Interviewer: The target is an ASCH domain-containing protein from Streptomyces.

Target sequence: MKALTVHQPWADAIAYGGKRTENRSWTPPAAVVGGTILIHAGKTFDAMARFLITDWDALDSWPDARGAVIATAVLTGSHRADGCCSPWGDPRGHHWQLADVQPLAEPVPCRGAQRLWAPTTATIQRIIRTAND

Starting minibinder: LKLAEKYLKLFKAAKGDAKKQREVLREFQDAIAKEVKGSPMLRRLVAIAKKNMLAMLDKYSKAGDKAGIKKVERAFNMFEKLIEKLRKEEAANQ

Here is the predicted structure of the unmutated complex.
């Protein structure tokens, strides 16, 4: 099971804000498409988000967990950006499509890594327990 | 730059006049856009921010949401500081 590290508040936008398009300069491996991925909130906050997200009240309400897995999602596919997937899709690069987003009952702390990465077996077991409540 | 200080004073002085407050915010964003006209990346960011800040002001004004108007007031200084930081970083990397 692979994880994707996302800067805040964009990770919370996926978990709680209805963001279903993630922007990357690369396409996902075919083996990961159609499977579950873990949404990992990184340690970094994108300060520009205040000015790119229209619903400031929603933004201000989100938990802002850092260095933790906060949700699961199904990666349904990707496509090249073509002025599509507003408001979350960038005009360039690749749009990764997410479905069945399930926020965890509580964040599961762990270190992130670049690109798609594999959490430890112990971390995956904690995530499964948290998802089952 | 002290663009945010100038326009925030005008914005506060226009309290209760949504049309005037909207015009002040538009003028602030246009003034910032002039300061970054040599940077395609920063011009794009300012254009997006202008659209979004005006939309949020319109929402809060229509709802009579005083707390929301305060968020718009704080955004003047926040946005200017962020743009100054990004402009300096871009200049340092050329």
């Amino acid at each position: 099971m692979k994880a994707l590290t996302v800067h805040q508040p964009w990770a919370d936008a996926i978990a709680y804000g209805g963001k279903r398009t993630e922007n990357r300069s690369w396409t996902p491996p075919a083996a990961v498409v159609g499977g579950t991925i873990l949404i990992h909130a990184g340690k970094t906050f994108d300060a520009m988000a205040r000015f790119l997200i229209t619903d400031w009240d929603a933004l201000d309400s989100w938990p802002d967990a850092r260095g933790a897995v906060i949700a699961t999602a199904v990666l349904t596919g990707s496509h090249r950006a073509d002025g599509c997937c507003s408001p979350w899709g960038d005009p360039r690069g690749h749009h990764w499509q997410l479905a069945d987003v399930q926020p965890l009952a509580e964040p599961v702390p762990c270190r992130g890594a670049q690109r798609l990465w594999a959490p430890t077996t112990a971390t995956i077991q904690r995530i499964i327990r948290t998802a089952n409540d | 730059l002290k663009l945010a200080e100038k326009y925030l004073k005008l914005f506060k002085a226009a309290k209760g006049d949504a049309k005037k407050q909207r015009e002040v915010l538009r003028e602030f964003q246009d003034a910032i856009a002039k300061e970054v006209k040599g940077s395609p990346m920063l011009r794009r960011l300012v254009a997006i921010a202008k659209k979004n800040m005006l939309a949020m002001l319109d929402k809060y004004s229509k709802a009579g949401d005083k707390a929301g108007i305060k968020k718009v007031e704080r955004a003047f200084n926040m946005f200017e500081k962020l743009i100054e930081k990004l402009r300096k970083e871009e200049a340092a990397n050329q």

Designer: All structures and binding outcomes here come from prediction, not measurement.

Interviewer: The first mutant is p.Met56Gln, in binder helix 3, where methionine rests against target Trp56. What happens?

Designer: The modelled interface improves, and this becomes the current lead. Glutamine keeps that contact and hydrogen-bonds to the backbone of target Thr54 and Trp56. Its amide probably satisfies exposed backbone groups that methionine cannot.

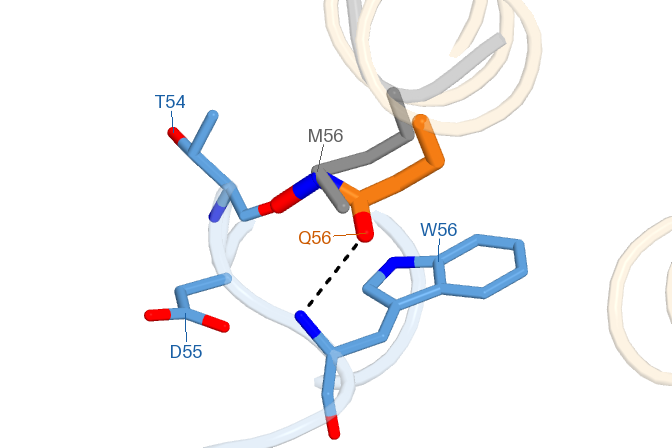
p.Met56Gln beside target Thr54, Asp55 and Trp56, with the old side chain gray, the new one orange and target residues blue. In every panel, a dashed line is a polar contact in that particular model; the text goes by what most predictions agree on, which may be fewer bonds.

Interviewer: What about p.Ala75Tyr, p.Phe79Tyr and p.Leu86Tyr in helix 4? The original residues meet target Trp56, Phe51 and, faintly, Met48, respectively.

Designer: This mutant falls far behind in the prediction. Binder Tyr75 and Tyr79 both meet target Phe51, and Tyr86 meets Met48. The added bulk and hydroxyls may suit this nonpolar patch poorly.

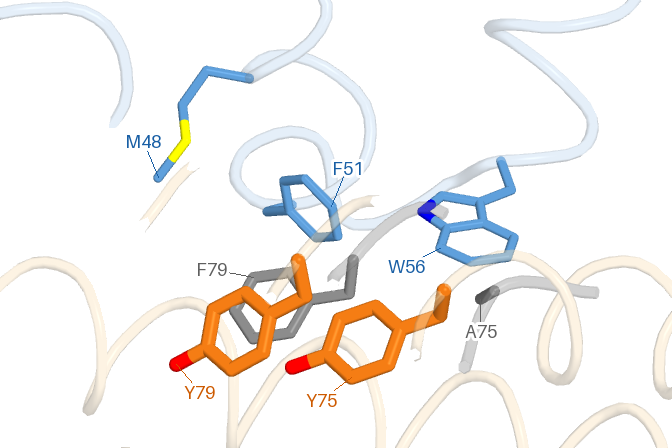
p.Ala75Tyr and p.Phe79Tyr near target Met48, Phe51 and Trp56.

Interviewer: And p.Gln56Thr, p.Phe79Leu and p.Leu82Tyr? Glutamine holds the target backbone, phenylalanine touches target Phe51, and leucine spans Ala47, Met48 and Phe51.

Designer: Together they are computed to be strongly unfavorable. Threonine makes no backbone bonds, and binder Tyr82 misses target Phe51, though Leu79 still reaches it. Either loss could contribute.

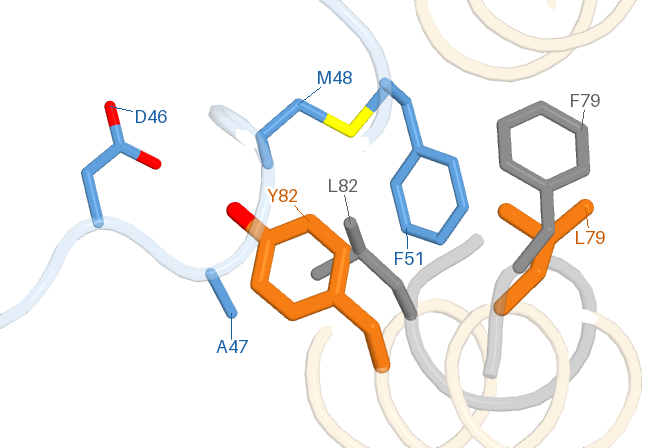
p.Leu82Tyr and p.Phe79Leu near target Ala47, Met48 and Phe51.

Interviewer: Binder Ile48, in helix 3, leans on target Leu52. How does p.Ile48Thr fare?

Designer: The prediction is about level, so the current lead stays. Threonine keeps the contact, suggesting that a smaller, more polar side chain suffices.

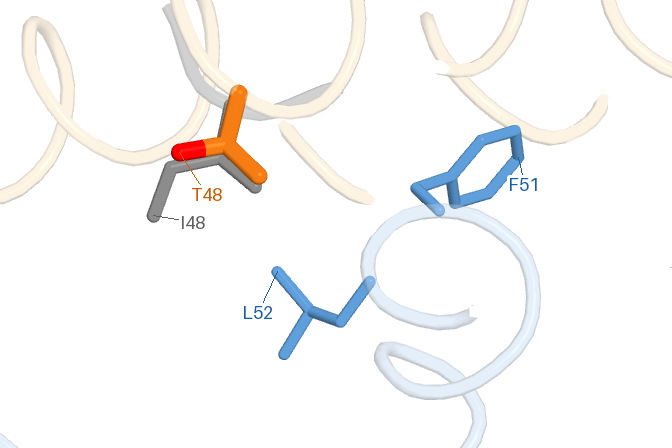
p.Ile48Thr beside target Phe51 and Leu52.

Interviewer: A turn away, binder Leu45 grazes target Met48 and Leu52. What does p.Leu45Arg do?

Designer: It makes little difference in silico and is not kept. Arginine lies against both, presumably using its aliphatic stem, but the fuller contact brings no clear gain.

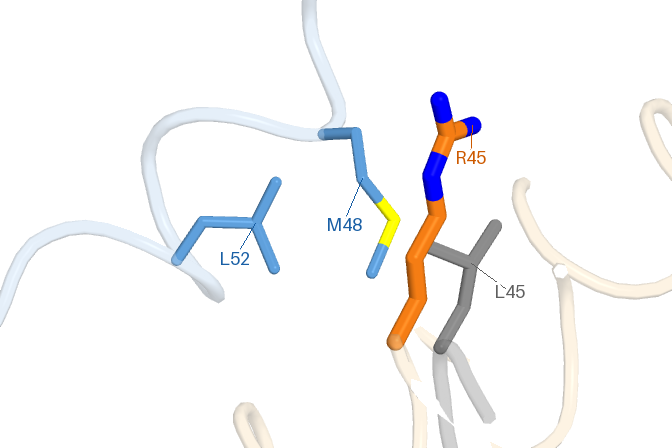
p.Leu45Arg beside target Met48 and Leu52.

Interviewer: Consider p.Lys71Pro, p.Ala75Asp and p.Leu82Lys. Lysine pairs with target Asp57 and Asp60, lysine and alanine both touch Trp56, and leucine covers the Phe51 patch.

Designer: The modelled interface deteriorates sharply, and the binder cannot be placed reliably. Proline may disrupt helix 4, while the new charges would face nonpolar surface.

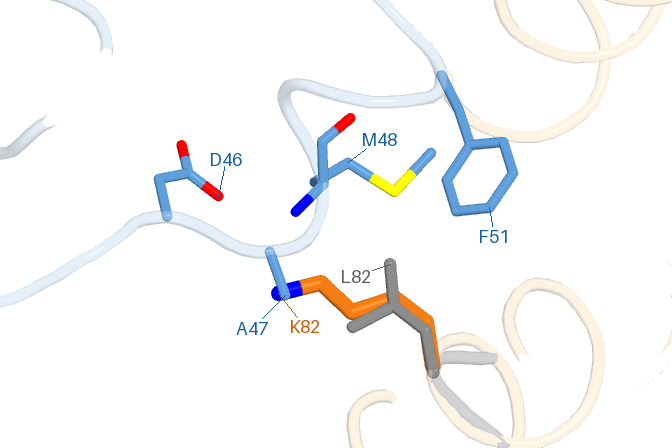
p.Leu82Lys, overlaid on the earlier design's pose, near target Ala47, Met48 and Phe51.

Interviewer: What of p.Leu45Ile, p.Gln56Arg and p.Tyr60Met? Leucine skims target Met48 and Leu52, glutamine bonds to the backbone, and tyrosine hydrogen-bonds to target Asp57.

Designer: The combination underperforms badly in silico. Isoleucine meets both neighbors, but arginine bonds to the backbone of target Arg50 instead, and methionine shifts to Trp56. Salt bridges from binder Lys59 to target Asp55 and binder Lys71 to target Asp57 vanish. Those polar losses probably outweigh new contacts with target Gly89 and Met48.

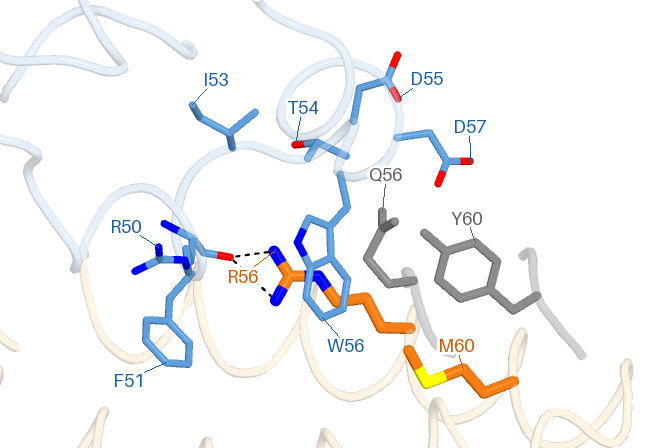
p.Gln56Arg and p.Tyr60Met near target Arg50, Trp56 and Asp57.

Interviewer: Now take p.Gln56Phe, p.Lys59Arg and p.Leu82Tyr. These replace the backbone-bonding glutamine, a lysine bridging target Asp55 and Asp57, and the leucine on the Phe51 patch.

Designer: The computed result is highly unfavorable, with no dependable binding arrangement to inspect. Phenylalanine cannot supply glutamine's hydrogen bonds, but the cause remains uncertain.

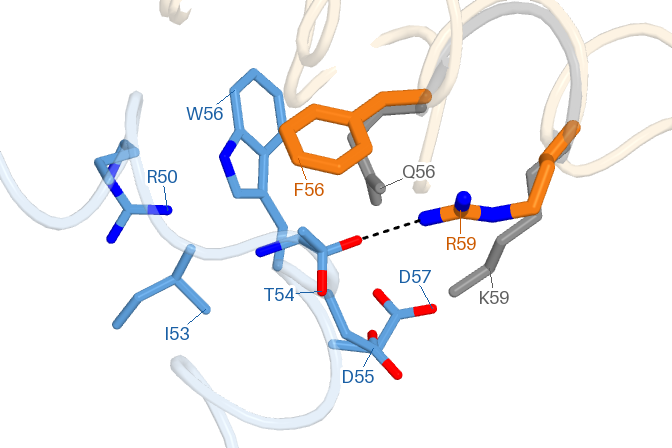
p.Gln56Phe and p.Lys59Arg near target Asp55, Trp56 and Asp57.

Interviewer: How about p.Leu1Met, p.Gln29Leu and p.Leu45Phe? The first two sites, at the N-terminus and in helix 2, lack steady target contact; the third brushes target Met48 and Leu52.

Designer: This mutant comes out ahead in the prediction, and all three substitutions enter the current lead. Binder Phe45 nestles against target Met48, Phe51 and Leu52, and binder Leu86 settles onto Met48. The other two sites stay uninvolved. A ring filling the hydrophobic patch is a plausible explanation, though its effect is not isolated.

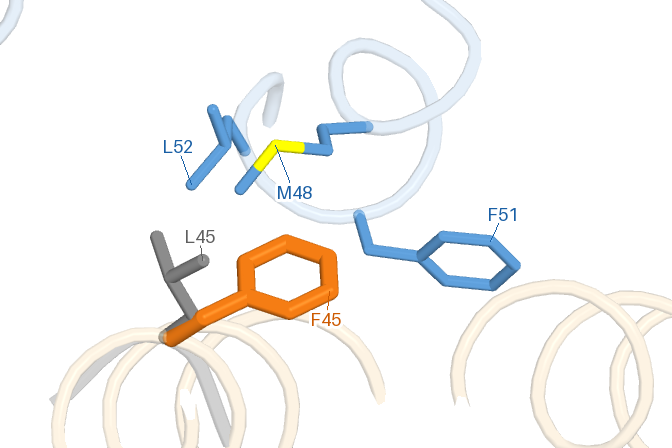
p.Leu45Phe beside target Met48, Phe51 and Leu52.

Interviewer: And p.Asn52Arg, p.Gln56Ala and p.Asn93Asp? Binder Asn52 bonds to the backbone of target Phe51 and Leu52, Gln56 to that of Thr54 and Trp56, and Asn93 has no steady partner.

Designer: They trail the current lead by a wide margin in the prediction. Arginine retains only the bond to target Leu52, alanine hardly reaches the target, and aspartate stays uninvolved. Binder Leu86 also leaves target Met48. The lost backbone bonds are a likely cost.

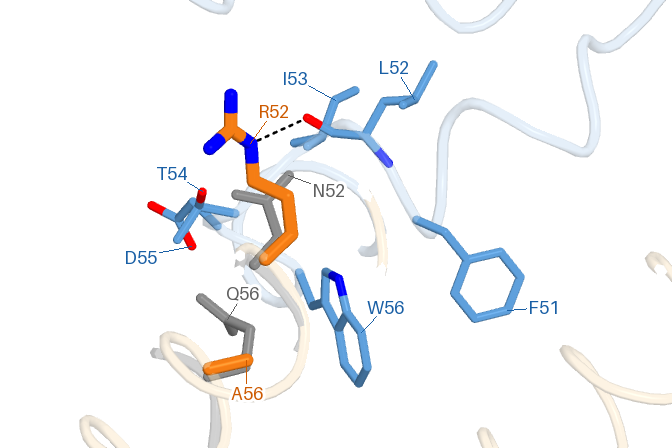
p.Asn52Arg and p.Gln56Ala along target Phe51 through Trp56.

Interviewer: What follows from p.Arg44Tyr, p.Gln56Arg and p.Tyr60His? Binder Arg44 has no stable contact, while Gln56 holds the target backbone and Tyr60 holds target Asp57.

Designer: The modelled interface deteriorates. The new tyrosine grazes target Pro91, and arginine bonds to the backbone of Arg50, Ile53 and Thr54. Histidine finds no steady partner, and binder Met53 leaves target Trp56. The rearranged bonds apparently do not compensate.

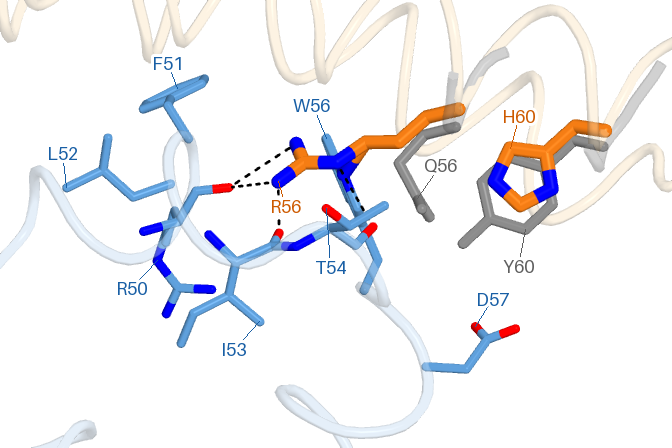
p.Gln56Arg and p.Tyr60His near target Arg50, Ile53, Thr54 and Asp57.

Interviewer: Binder Phe45 contacts target Met48, Phe51 and Leu52. What does p.Phe45Trp bring?

Designer: It underperforms in silico. Tryptophan keeps only target Met48, which binder Leu86 no longer touches. The larger ring probably cannot sit as snugly.

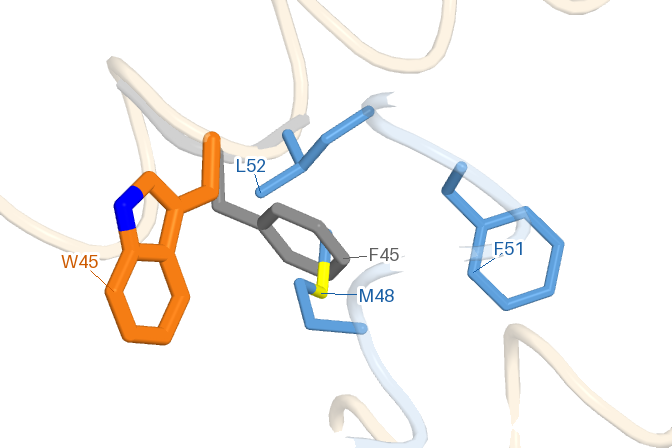
p.Phe45Trp beside target Met48, Phe51 and Leu52.

Interviewer: Binder Tyr60 lies against target Asp57 and hydrogen-bonds to it. What about p.Tyr60Leu alone?

Designer: That is computed to be very unfavorable. Leucine has no lasting contact, binder Gln56 loses its backbone bonds, and binder Lys59 loses target Asp55. Tyrosine seems to steady the neighboring polar network.

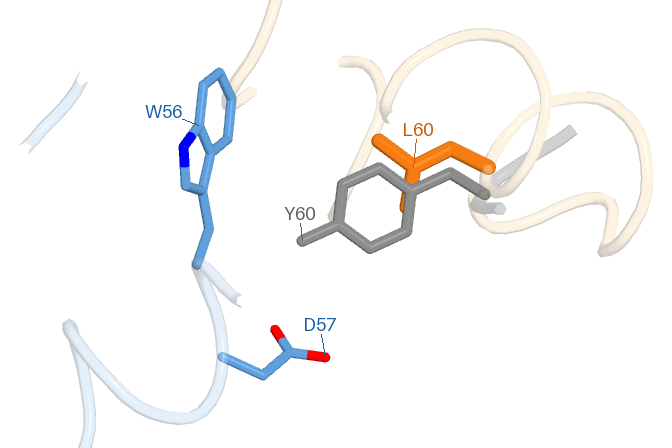
p.Tyr60Leu near target Trp56 and Asp57.

Interviewer: And p.Tyr60Asp, replacing that same partner of target Asp57?

Designer: It comes out behind in the prediction. The new carboxylate sits near target Asp57, where repulsion is likely, and binder Gln56 loses its bond to target Thr54.

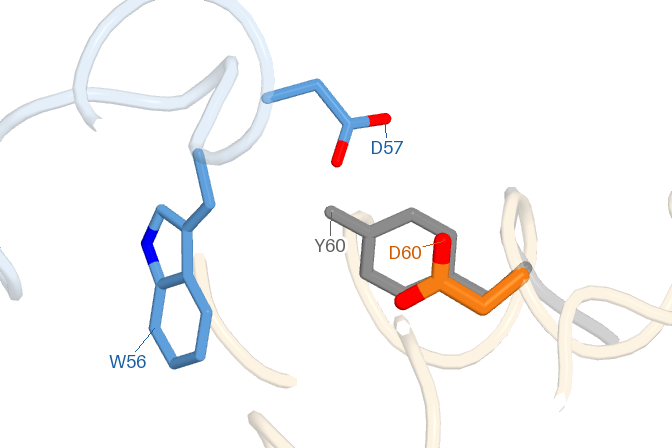
p.Tyr60Asp near target Trp56 and Asp57.

Interviewer: Back at binder Ile48, which touches target Leu52, how does p.Ile48Ala do?

Designer: The computed outcome is essentially unchanged, and the current lead stands. Alanine only skims target Phe51 and Leu52, so this position appears to contribute little.

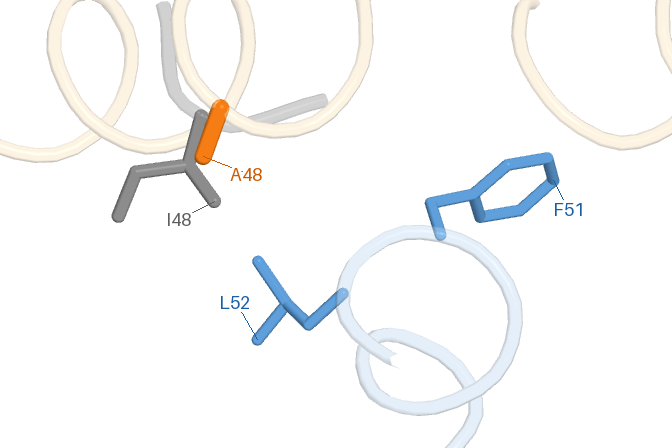
p.Ile48Ala beside target Phe51 and Leu52.

Interviewer: Binder Lys71 touches target Trp56 and forms salt bridges with Asp57 and Asp60. What happens with p.Lys71Asn?

Designer: It performs about equally in silico and is not adopted. Asparagine keeps target Trp56 but loses the salt bridges, while binder Asn52 gains a hydrogen bond to target Thr54. The bridges may be worth little, or the new bond may offset them.

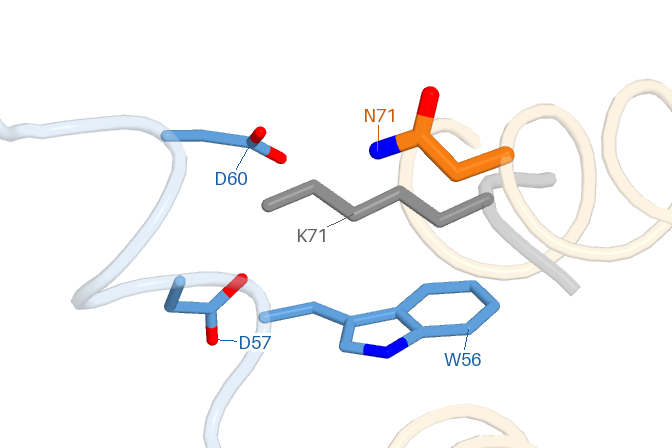
p.Lys71Asn near target Trp56, Asp57 and Asp60.

Interviewer: What does p.Gln56Tyr do, given glutamine's bonds to the backbone of target Thr54 and Trp56?

Designer: The prediction is unfavorable. Tyrosine bonds to target Trp56 and the backbone of Ile53 and Asp55, but binder Tyr60 no longer lies against target Asp57. Where the bonds form seems to matter, and the ring may disturb its neighbor.

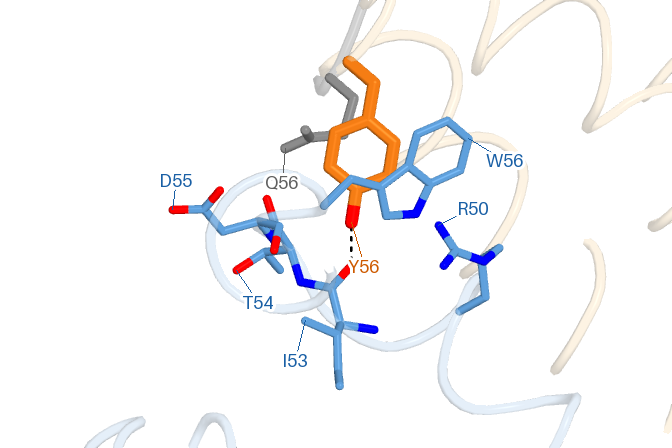
p.Gln56Tyr near target Ile53, Thr54, Asp55 and Trp56.

Interviewer: Consider p.Asn52Gln, p.Gln56Leu and p.Phe79Leu, replacing both backbone-bonding amides and a ring touching target Phe51.

Designer: This mutant underperforms in silico. All three still touch the target, but the backbone bonds disappear, and binder Lys59 and Tyr60 release target Asp57. Simple contact probably cannot replace that polar fit.

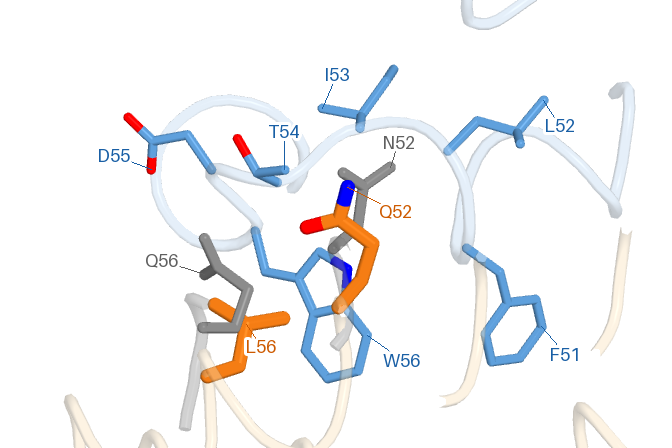
p.Gln56Leu and p.Asn52Gln along target Phe51 through Trp56.

Interviewer: And p.Phe45Asn, p.Ala49Pro and p.Leu82Ala? Phenylalanine and leucine share target Met48 and Phe51, and alanine brushes Phe51.

Designer: Here the modelled interface deteriorates. Asparagine only grazes target Met48, and binder Ala82 misses target Phe51. Proline meets target Phe51 and Leu52 but may strain helix 3. New contacts from binder Met78, Phe79 and Ile83 apparently cannot make up for the smaller side chains.

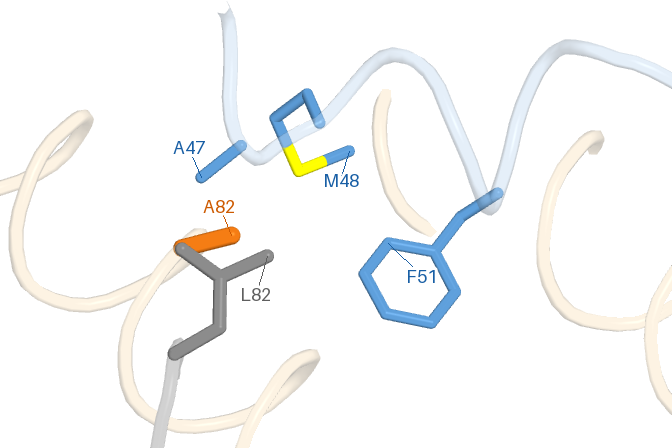
p.Leu82Ala beside target Ala47, Met48 and Phe51.

Interviewer: Which design is best overall?

Designer: The one carrying p.Leu1Met, p.Gln29Leu, p.Leu45Phe and p.Met56Gln. It far outperforms the starting design in silico, with a confidently predicted interface.

Its sequence: MKLAEKYLKLFKAAKGDAKKQREVLREFLDAIAKEVKGSPMLRRFVAIAKKNMLAQLDKYSKAGDKAGIKKVERAFNMFEKLIEKLRKEEAANQ

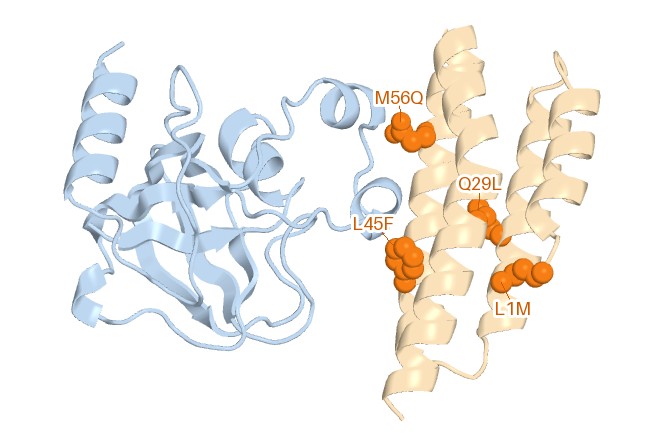
The whole final complex, with the target pale blue, the binder pale orange and side chains differing from the start as orange spheres.

Interviewer: What does this target want from a binder?

Designer: The predictions favor hydrophobic cover over target Ala47, Met48, Phe51 and Leu52, supplied by binder Phe45, Phe79, Leu82 and Leu86, with Met53 and Ala75 against target Trp56. Phenylalanine suits position 45 better than tryptophan, though evidence for the other hydrophobic positions comes from combined substitutions or contacts alone.

Alongside that patch, they favor amides at binder Asn52 and especially Gln56, reaching the target backbone between Phe51 and Trp56. Binder Tyr60 should hold target Asp57, with Lys59 bridging the nearby aspartates. Binder positions 48 and 71 tolerate smaller side chains.

The predictions argue against replacing binder Gln56 or Tyr60, or adding negative charge beside target Asp57. More tentatively, they discourage helix prolines and charges or extra tyrosines on helix 4's hydrophobic face.